# Nanobody substitutions against the addiction module toxin RelE

Target, RelE from Bacteria candidate phyla: MSFNFRLIAAKNIYKSLSKIPLPWRERIVKAIDDLAYNPYRGEKLWREFIGKRKIRVWPYRIIYSVDEKRKIVYILDVGHRQGVYK

Starting nanobody (VHH): EVQLVESGGGVVQPGGSLRLSCAASGFTFSKSIMYWYRQAAGIERELIASIFSDGSTSYVDSVKGRFTISRDNSENTMYLQMNSLRAEDTGLYYCAKRELEDLGDVYEISPGGYVWGQGTLVTVSS

Co-folded model of the target and the binder:
């Protein structure tokens, strides 16, 4: 399969995923994979979060950023949408 | 070069038990996330259990309390202990790993990237 972007994730993302039950964990993994093909569908964030984007996978969300020049998506956080608790 | 080889499948009566094994080679097993999937005839593969490198596990509701995933990092082997088997558990069971590359401070994710074994058949018949 062909994709446009490399996906890079901080190692702690996998610790966060271990706390998320099925089927939501599986949905989140798929949503992350899809960002390699189109990272721009996520909502742009503002202010202190400028340069970052969010995709919702109810009741969770994924925070990421895009380096357009290097064609890299950085997966920054995964957690419950009301908070970024571990 | 990465290889996953399942074993332990067979024919059992309802209520019986089987233990599946997944022998792994060609990667750092202890740092990998490992999965069991199953596939009934005419249906897409479904994820049924996962085990992370820290030993944490997750299960689909239909197997919770009946199946136990485990790993032995010294033997590069993952297991699935299946108890109280039912007819609907019949299918081809696959072990899988997520394709990740450890770059030191981060992982690189291969989108949709899984390595699969060939599968081992479990038949539960009355």

The site combines a RelE strand, R6 to A10, with helical residues including K11, Y14, L22, R25 and D33. The nanobody's CDR3 runs along the strand, while CDR1, CDR2 and part of the framework meet the helices. Numbering is sequential along each chain, not by an antibody scheme.

Every structure and outcome here is computed, and none has been measured. Each trial modifies the incumbent, the best design so far, and is compared with it.

Trial 1. F52Y adds a hydroxyl to a CDR2 ring that rests against RelE Y14 and S18. Predicted binding is essentially unchanged, and the starting design stays. The tyrosine lies against target S18 and R25, and binder D105 gains a backbone hydrogen bond with target K11. The contacts gained and lost may balance.

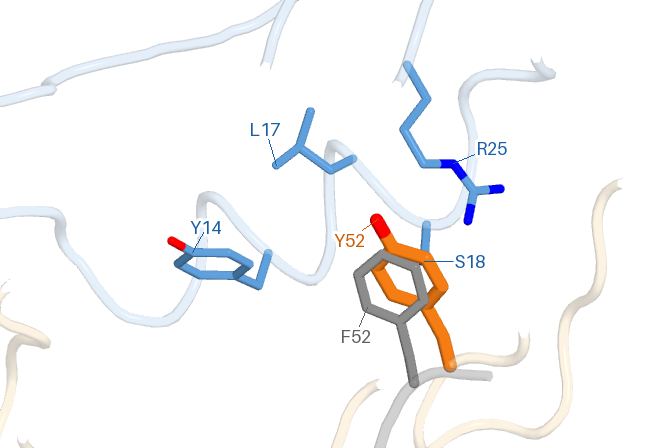
F52Y, with the old side chain in gray, the new one in orange, and RelE Y14, L17, S18 and R25 in blue. In every panel, a dashed line is a polar contact in that particular model; only those that persist from model to model count as bonds in the text.

Trial 2. R98N replaces a CDR3 arginine, salt-bridged to RelE D33, with a short neutral amide. The variant is a far poorer predicted binder and is dropped. It cannot be placed reliably on the target, which suggests that the arginine's charge and reach help anchor the loop.

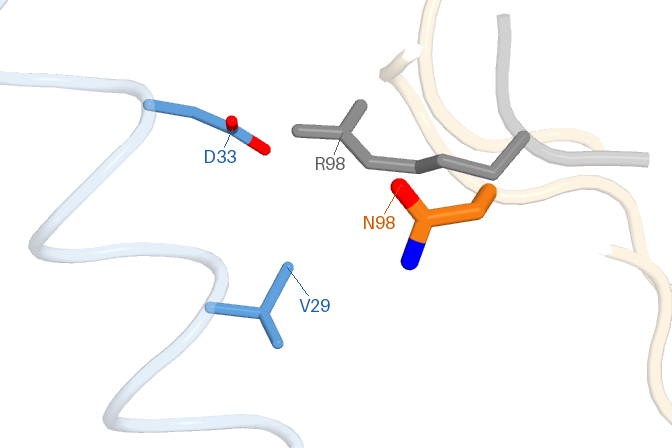
R98N beside RelE V29 and D33.

Trial 3. F52K and S58D put charges in CDR2, where F52 contacts RelE Y14 and S18, and S58 grazes RelE R25. The predicted effect is neutral, so neither is kept. K52 hydrogen-bonds to the backbone of target S18 but sits near the positive R25. D58 meets target P21 and L22, bonding to the latter's backbone, while binder D54 loses its salt bridge to target K15. Poorer electrostatics may offset the new hydrogen bonds.

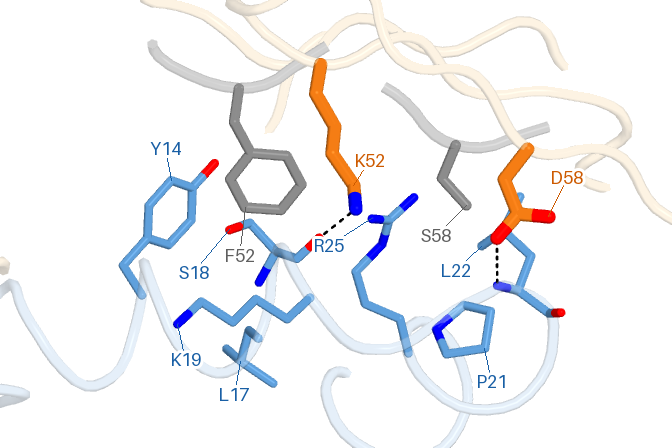
F52K and S58D among RelE residues including Y14, S18, P21, L22 and R25.

Trial 4. I33E places an acid in CDR1, where isoleucine leans on RelE Y14. It is predicted to strengthen binding and enters the incumbent. E33 still touches Y14, although binder F52 leaves that ring and binder D54 loses its bridge to target K15. These changes do not explain the gain, but an acid may suit a surface bearing lysine and arginine.

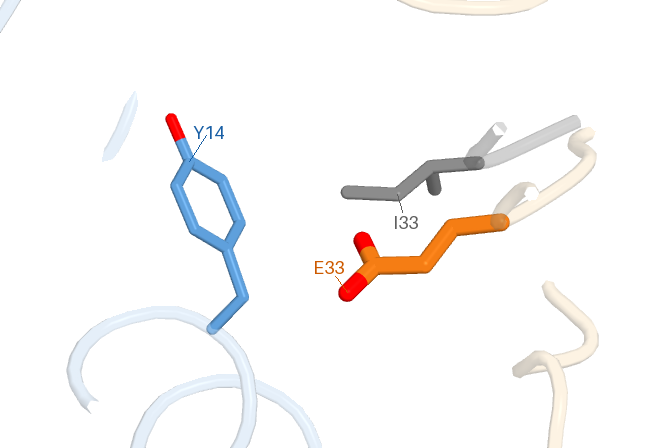
I33E next to RelE Y14.

Trial 5. P111V alters a CDR3 proline seated against RelE L7, A36 and Y37. The substitution is computed to be unfavorable and is discarded. Valine keeps those neighbors and adds target F3, while binder I109 reaches target Y14. Since packing is retained, the cost may lie in losing proline's restraint on the backbone.

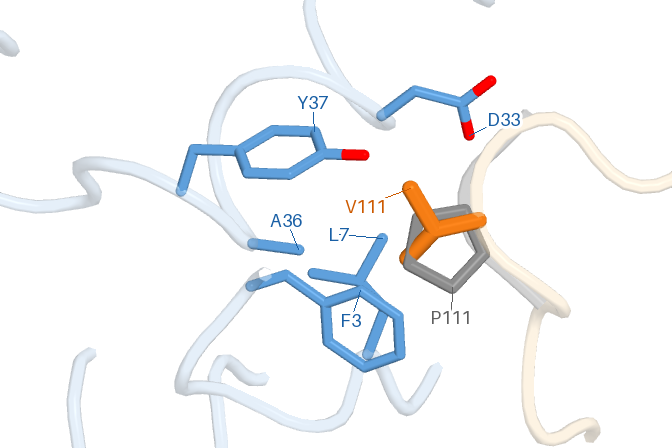
P111V with RelE F3, L7, D33, A36 and Y37.

Trial 6. E99I exchanges an acid for a branched hydrocarbon at a CDR3 position with no persistent target contact. The result is a better predicted binder and becomes the incumbent. I99 also stays off the target, though binder F52 now touches RelE L17. The benefit is probably indirect, perhaps through the shape of the loop.

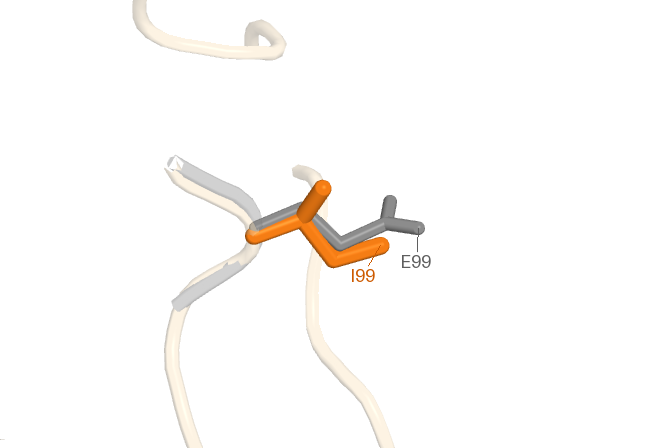
E99I, with no RelE residue close enough to draw.

Trial 7. R98T puts a small polar residue in place of the CDR3 arginine paired with RelE D33. The predicted effect is strongly negative, and arginine stays. No dependable binding geometry emerges. Like asparagine, threonine cannot form the salt bridge, which is the likely cause.

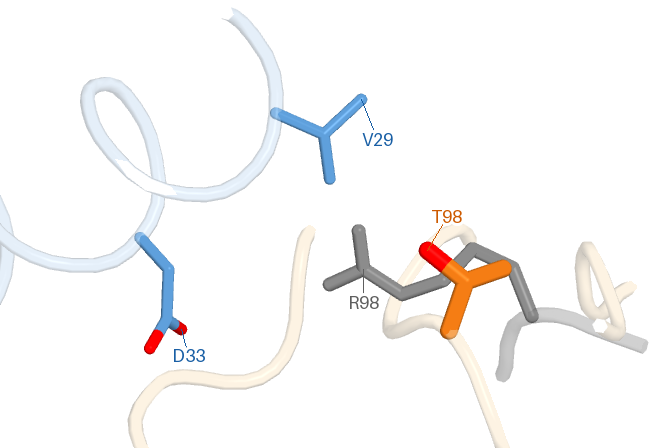
R98T near RelE V29 and D33.

Trial 8. V106E changes a CDR3 valine lying over RelE I8 and A9. Predicted binding holds level, so the incumbent stands. Glutamate covers the same residues and extends to target A10, and binder D105 gains a backbone hydrogen bond with target K11. Glutamate's methylene groups may supply the packing that valine provides.

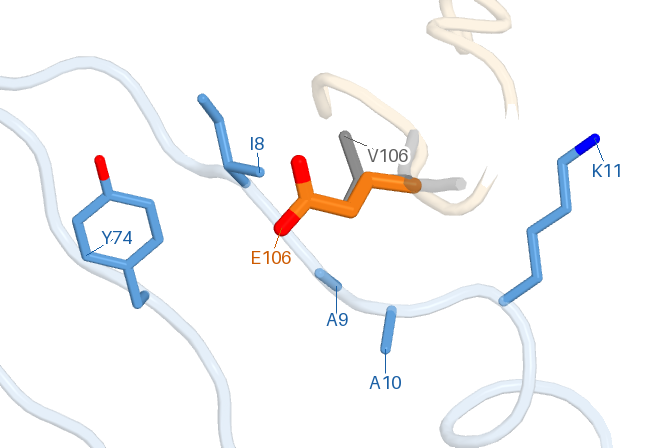
V106E alongside RelE I8, A9, A10, K11 and Y74.

Trial 9. Y114R replaces a CDR3 tyrosine that only brushes RelE V29. It is predicted to weaken binding and is not retained. R114 forms a salt bridge with target E26, but binder R98 loses its bridge to target D33 and settles against V29. Binder F52 also parts from target L17. The new ion pair appears to be a poor trade for the old one.

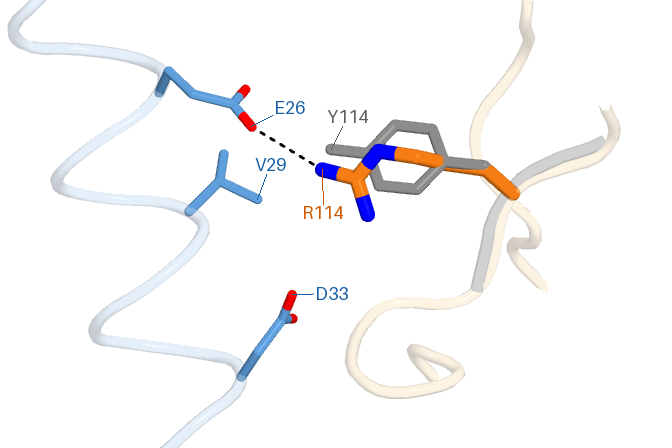
Y114R with RelE E26, V29 and D33.

Trial 10. Y59H and I109F are made together. In CDR2, Y59 skims RelE L22; in CDR3, I109 both rests on RelE L7 and pairs with its backbone. The predicted effect is negative, and both are dropped. H59 remains marginal, while F109 keeps the L7 interactions and adds target Y14. Elsewhere, binder E33, D105 and V106 gain interactions with target Y14, K11 and A10 respectively, and binder F52 loses target L17. The contacts offer no clear explanation, and neither substitution can be blamed alone.

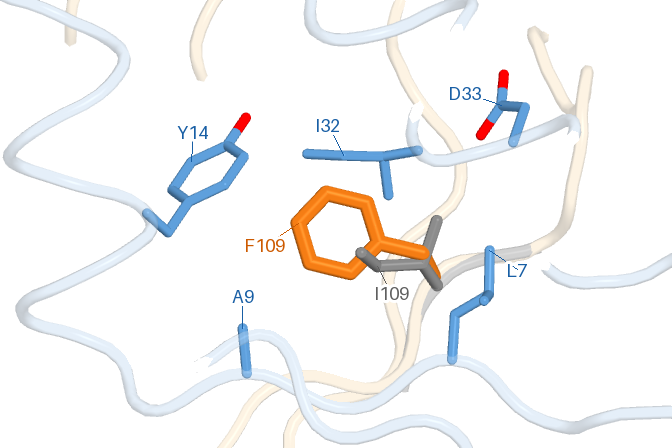
I109F amid RelE L7, A9, Y14, I32 and D33.

Trial 11. E108D shortens a CDR3 acid that forms a salt bridge with RelE R6 and lies against I8. This is computed to be highly unfavorable, so glutamate remains. Aspartate makes the same contacts, leaving the drop unexplained by them. Possibly the shorter side chain reaches R6 only with poorer geometry.

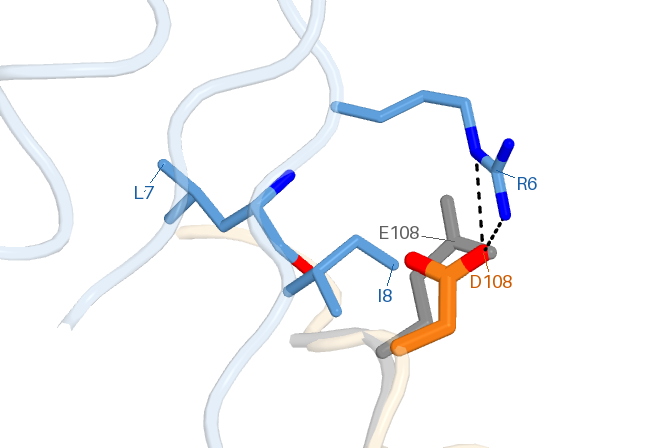
E108D beside RelE R6, L7 and I8.

Trial 12. F52A and V106E remove a CDR2 ring touching RelE L17, S18 and R25 and replace the CDR3 valine over RelE I8 and A9. The pair is computed to be favorable, and both are carried forward. A52 has no lasting target contact, and E106 spans target I8 to A10. Binder D105 bonds to the backbone of target K11, binder I109 and P111 gain target Y14 and Y37 respectively, and binder S58 loses its hydrogen bond to target L22. V106E alone is neutral on this incumbent (trial 8), so the gain seems to need F52A, alone or in combination. Removing the ring may let CDR3 seat more closely.

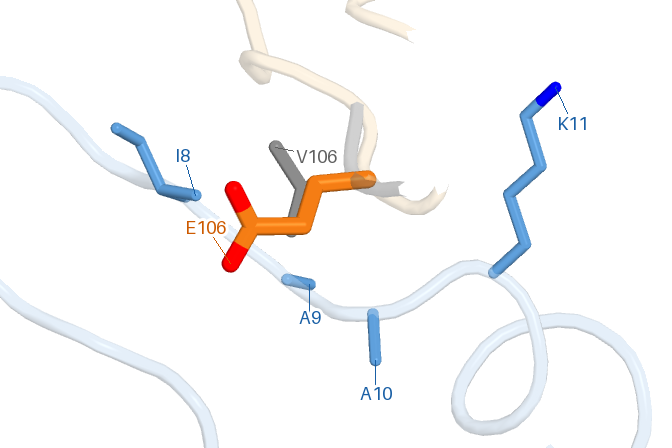
V106E with RelE I8, A9, A10 and K11.

Trial 13. Y107R replaces a CDR3 tyrosine that pairs with the backbone of RelE A9 and nestles against K11 and Y14. The variant is a much poorer predicted binder and is set aside. Arginine retains these contacts but brings its positive charge close to target K11. Repulsion and the loss of an aromatic surface probably both contribute.

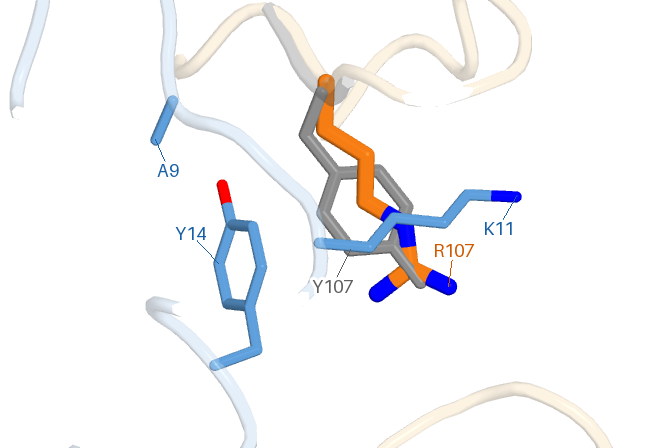
Y107R next to RelE A9, K11 and Y14.

Trial 14. R98D reverses the charge of the CDR3 residue bridging to RelE D33. It is predicted to weaken binding greatly and is rejected. The model finds no trustworthy arrangement of the complex. As with asparagine and threonine, losing the salt bridge is the likely reason, perhaps compounded by repulsion between the acids.

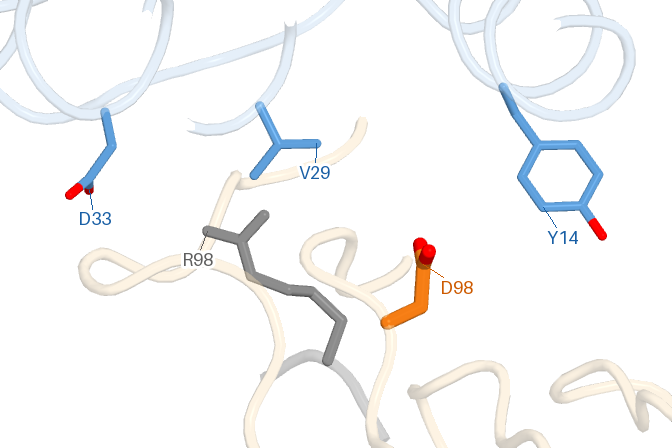
R98D with RelE Y14, V29 and D33.

Trial 15. E106Y and Y107S alter adjacent CDR3 residues: E106 covers RelE I8 to A10, while Y107 contacts RelE K11 and Y14 and bonds to the A9 backbone. The predicted effect is sharply negative, and neither is kept. Y106 preserves the strand contacts, but S107 retains only the backbone bond. Binder P111 loses target Y37, and binder S58 regains its bond to target L22. Loss of the ring at 107 is a plausible cause given trial 13, although neither substitution is isolated.

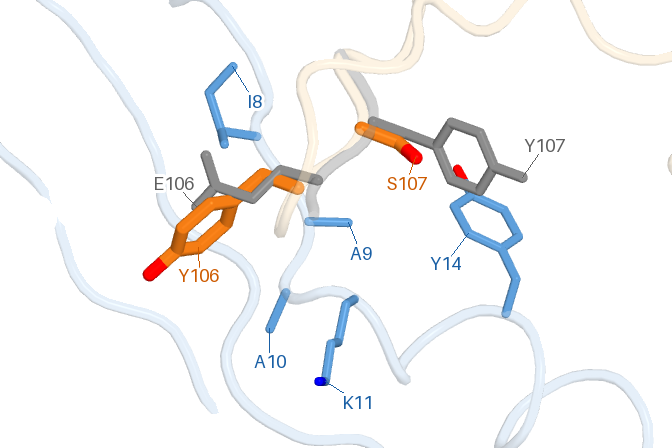
E106Y and Y107S along RelE I8, A9, A10, K11 and Y14.

Trial 16. E101R and S110E change CDR3 at E101, which has no stable target contact, and S110, which lightly touches RelE D33. Predicted binding is about the same, and the incumbent is retained. R101 stays clear and E110 remains marginal, so these side chains probably contribute little, though opposing effects could cancel.

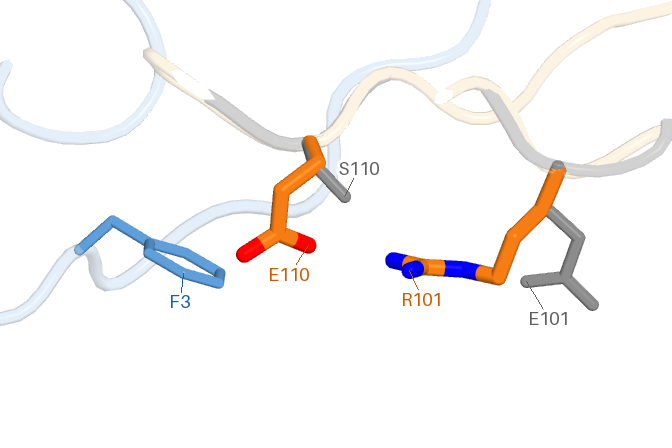
E101R and S110E, with RelE F3.

Trial 17. D105E lengthens a CDR3 acid whose backbone hydrogen-bonds to that of RelE K11. The substitution is computed to be neutral and is not adopted. The bond persists, presumably because a main-chain interaction depends little on side-chain length.

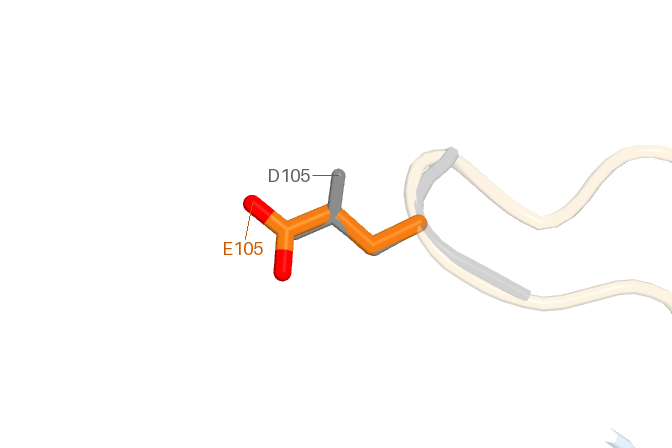
D105E, with no RelE residue near enough to show.

Trial 18. Y107P puts proline in place of the CDR3 tyrosine that contacts RelE K11 and Y14 and pairs with A9. The result is a far poorer predicted binder, and tyrosine stays. No reliable complex is obtained. Proline lacks both the aromatic ring and a backbone NH, so it probably disrupts packing and strand pairing together.

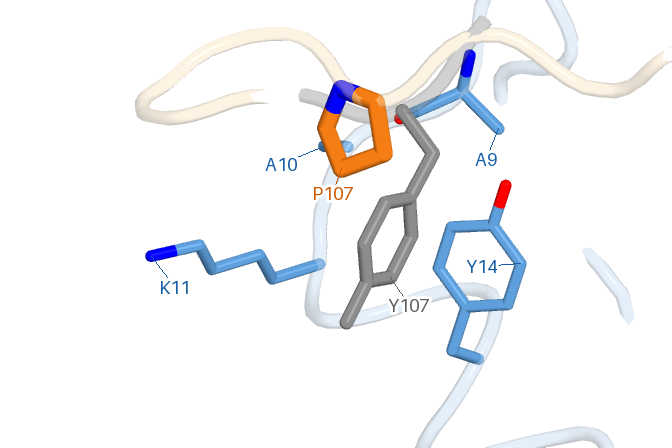
Y107P beside RelE A9, A10, K11 and Y14.

The best design overall comes from trial 12 and carries I33E, F52A, E99I and V106E. It is a far better predicted binder than the start, and its interface is modelled with confidence.

Final sequence: EVQLVESGGGVVQPGGSLRLSCAASGFTFSKSEMYWYRQAAGIERELIASIASDGSTSYVDSVKGRFTISRDNSENTMYLQMNSLRAEDTGLYYCAKRILEDLGDEYEISPGGYVWGQGTLVTVSS

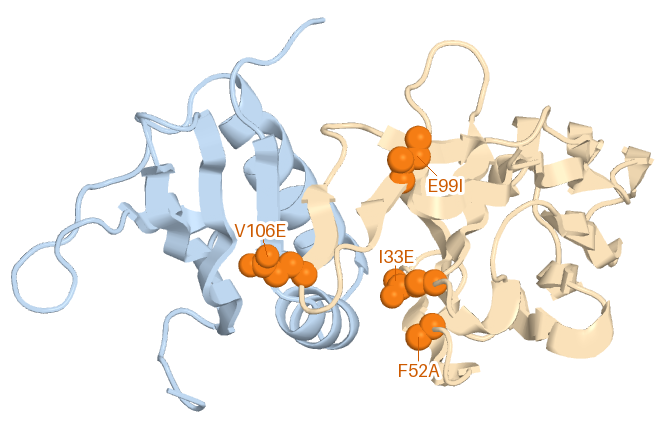
The final complex, with RelE in pale blue, the nanobody in pale orange, and side chains that differ from the start as orange spheres.

Against RelE, the predictions favor a CDR3 that pairs backbone to backbone with the target, through binder positions 105, 107 and 109 opposite target K11, A9 and L7. Three binder side chains stand out: arginine at 98 to reach target D33, tyrosine at 107 to cover target K11 and Y14, and glutamate rather than aspartate at 108 to meet target R6. Proline is preferred to valine at binder 111, against target L7, A36 and Y37.

Around that core, the predictions favor glutamate at binder 33, which forms a salt bridge with target R25 in the final model, and isoleucine at 99, away from the target. Alanine at binder 52 is favored alongside glutamate at 106. Binder L47, S58 and V60 complete the surface around target L22. The changes to avoid are those that remove or displace the binder's R98 salt bridge, strip the ring from 107, or shorten the acid at 108. Extra contacts alone are a poor guide, since several variants gain them and are still poorer predicted binders.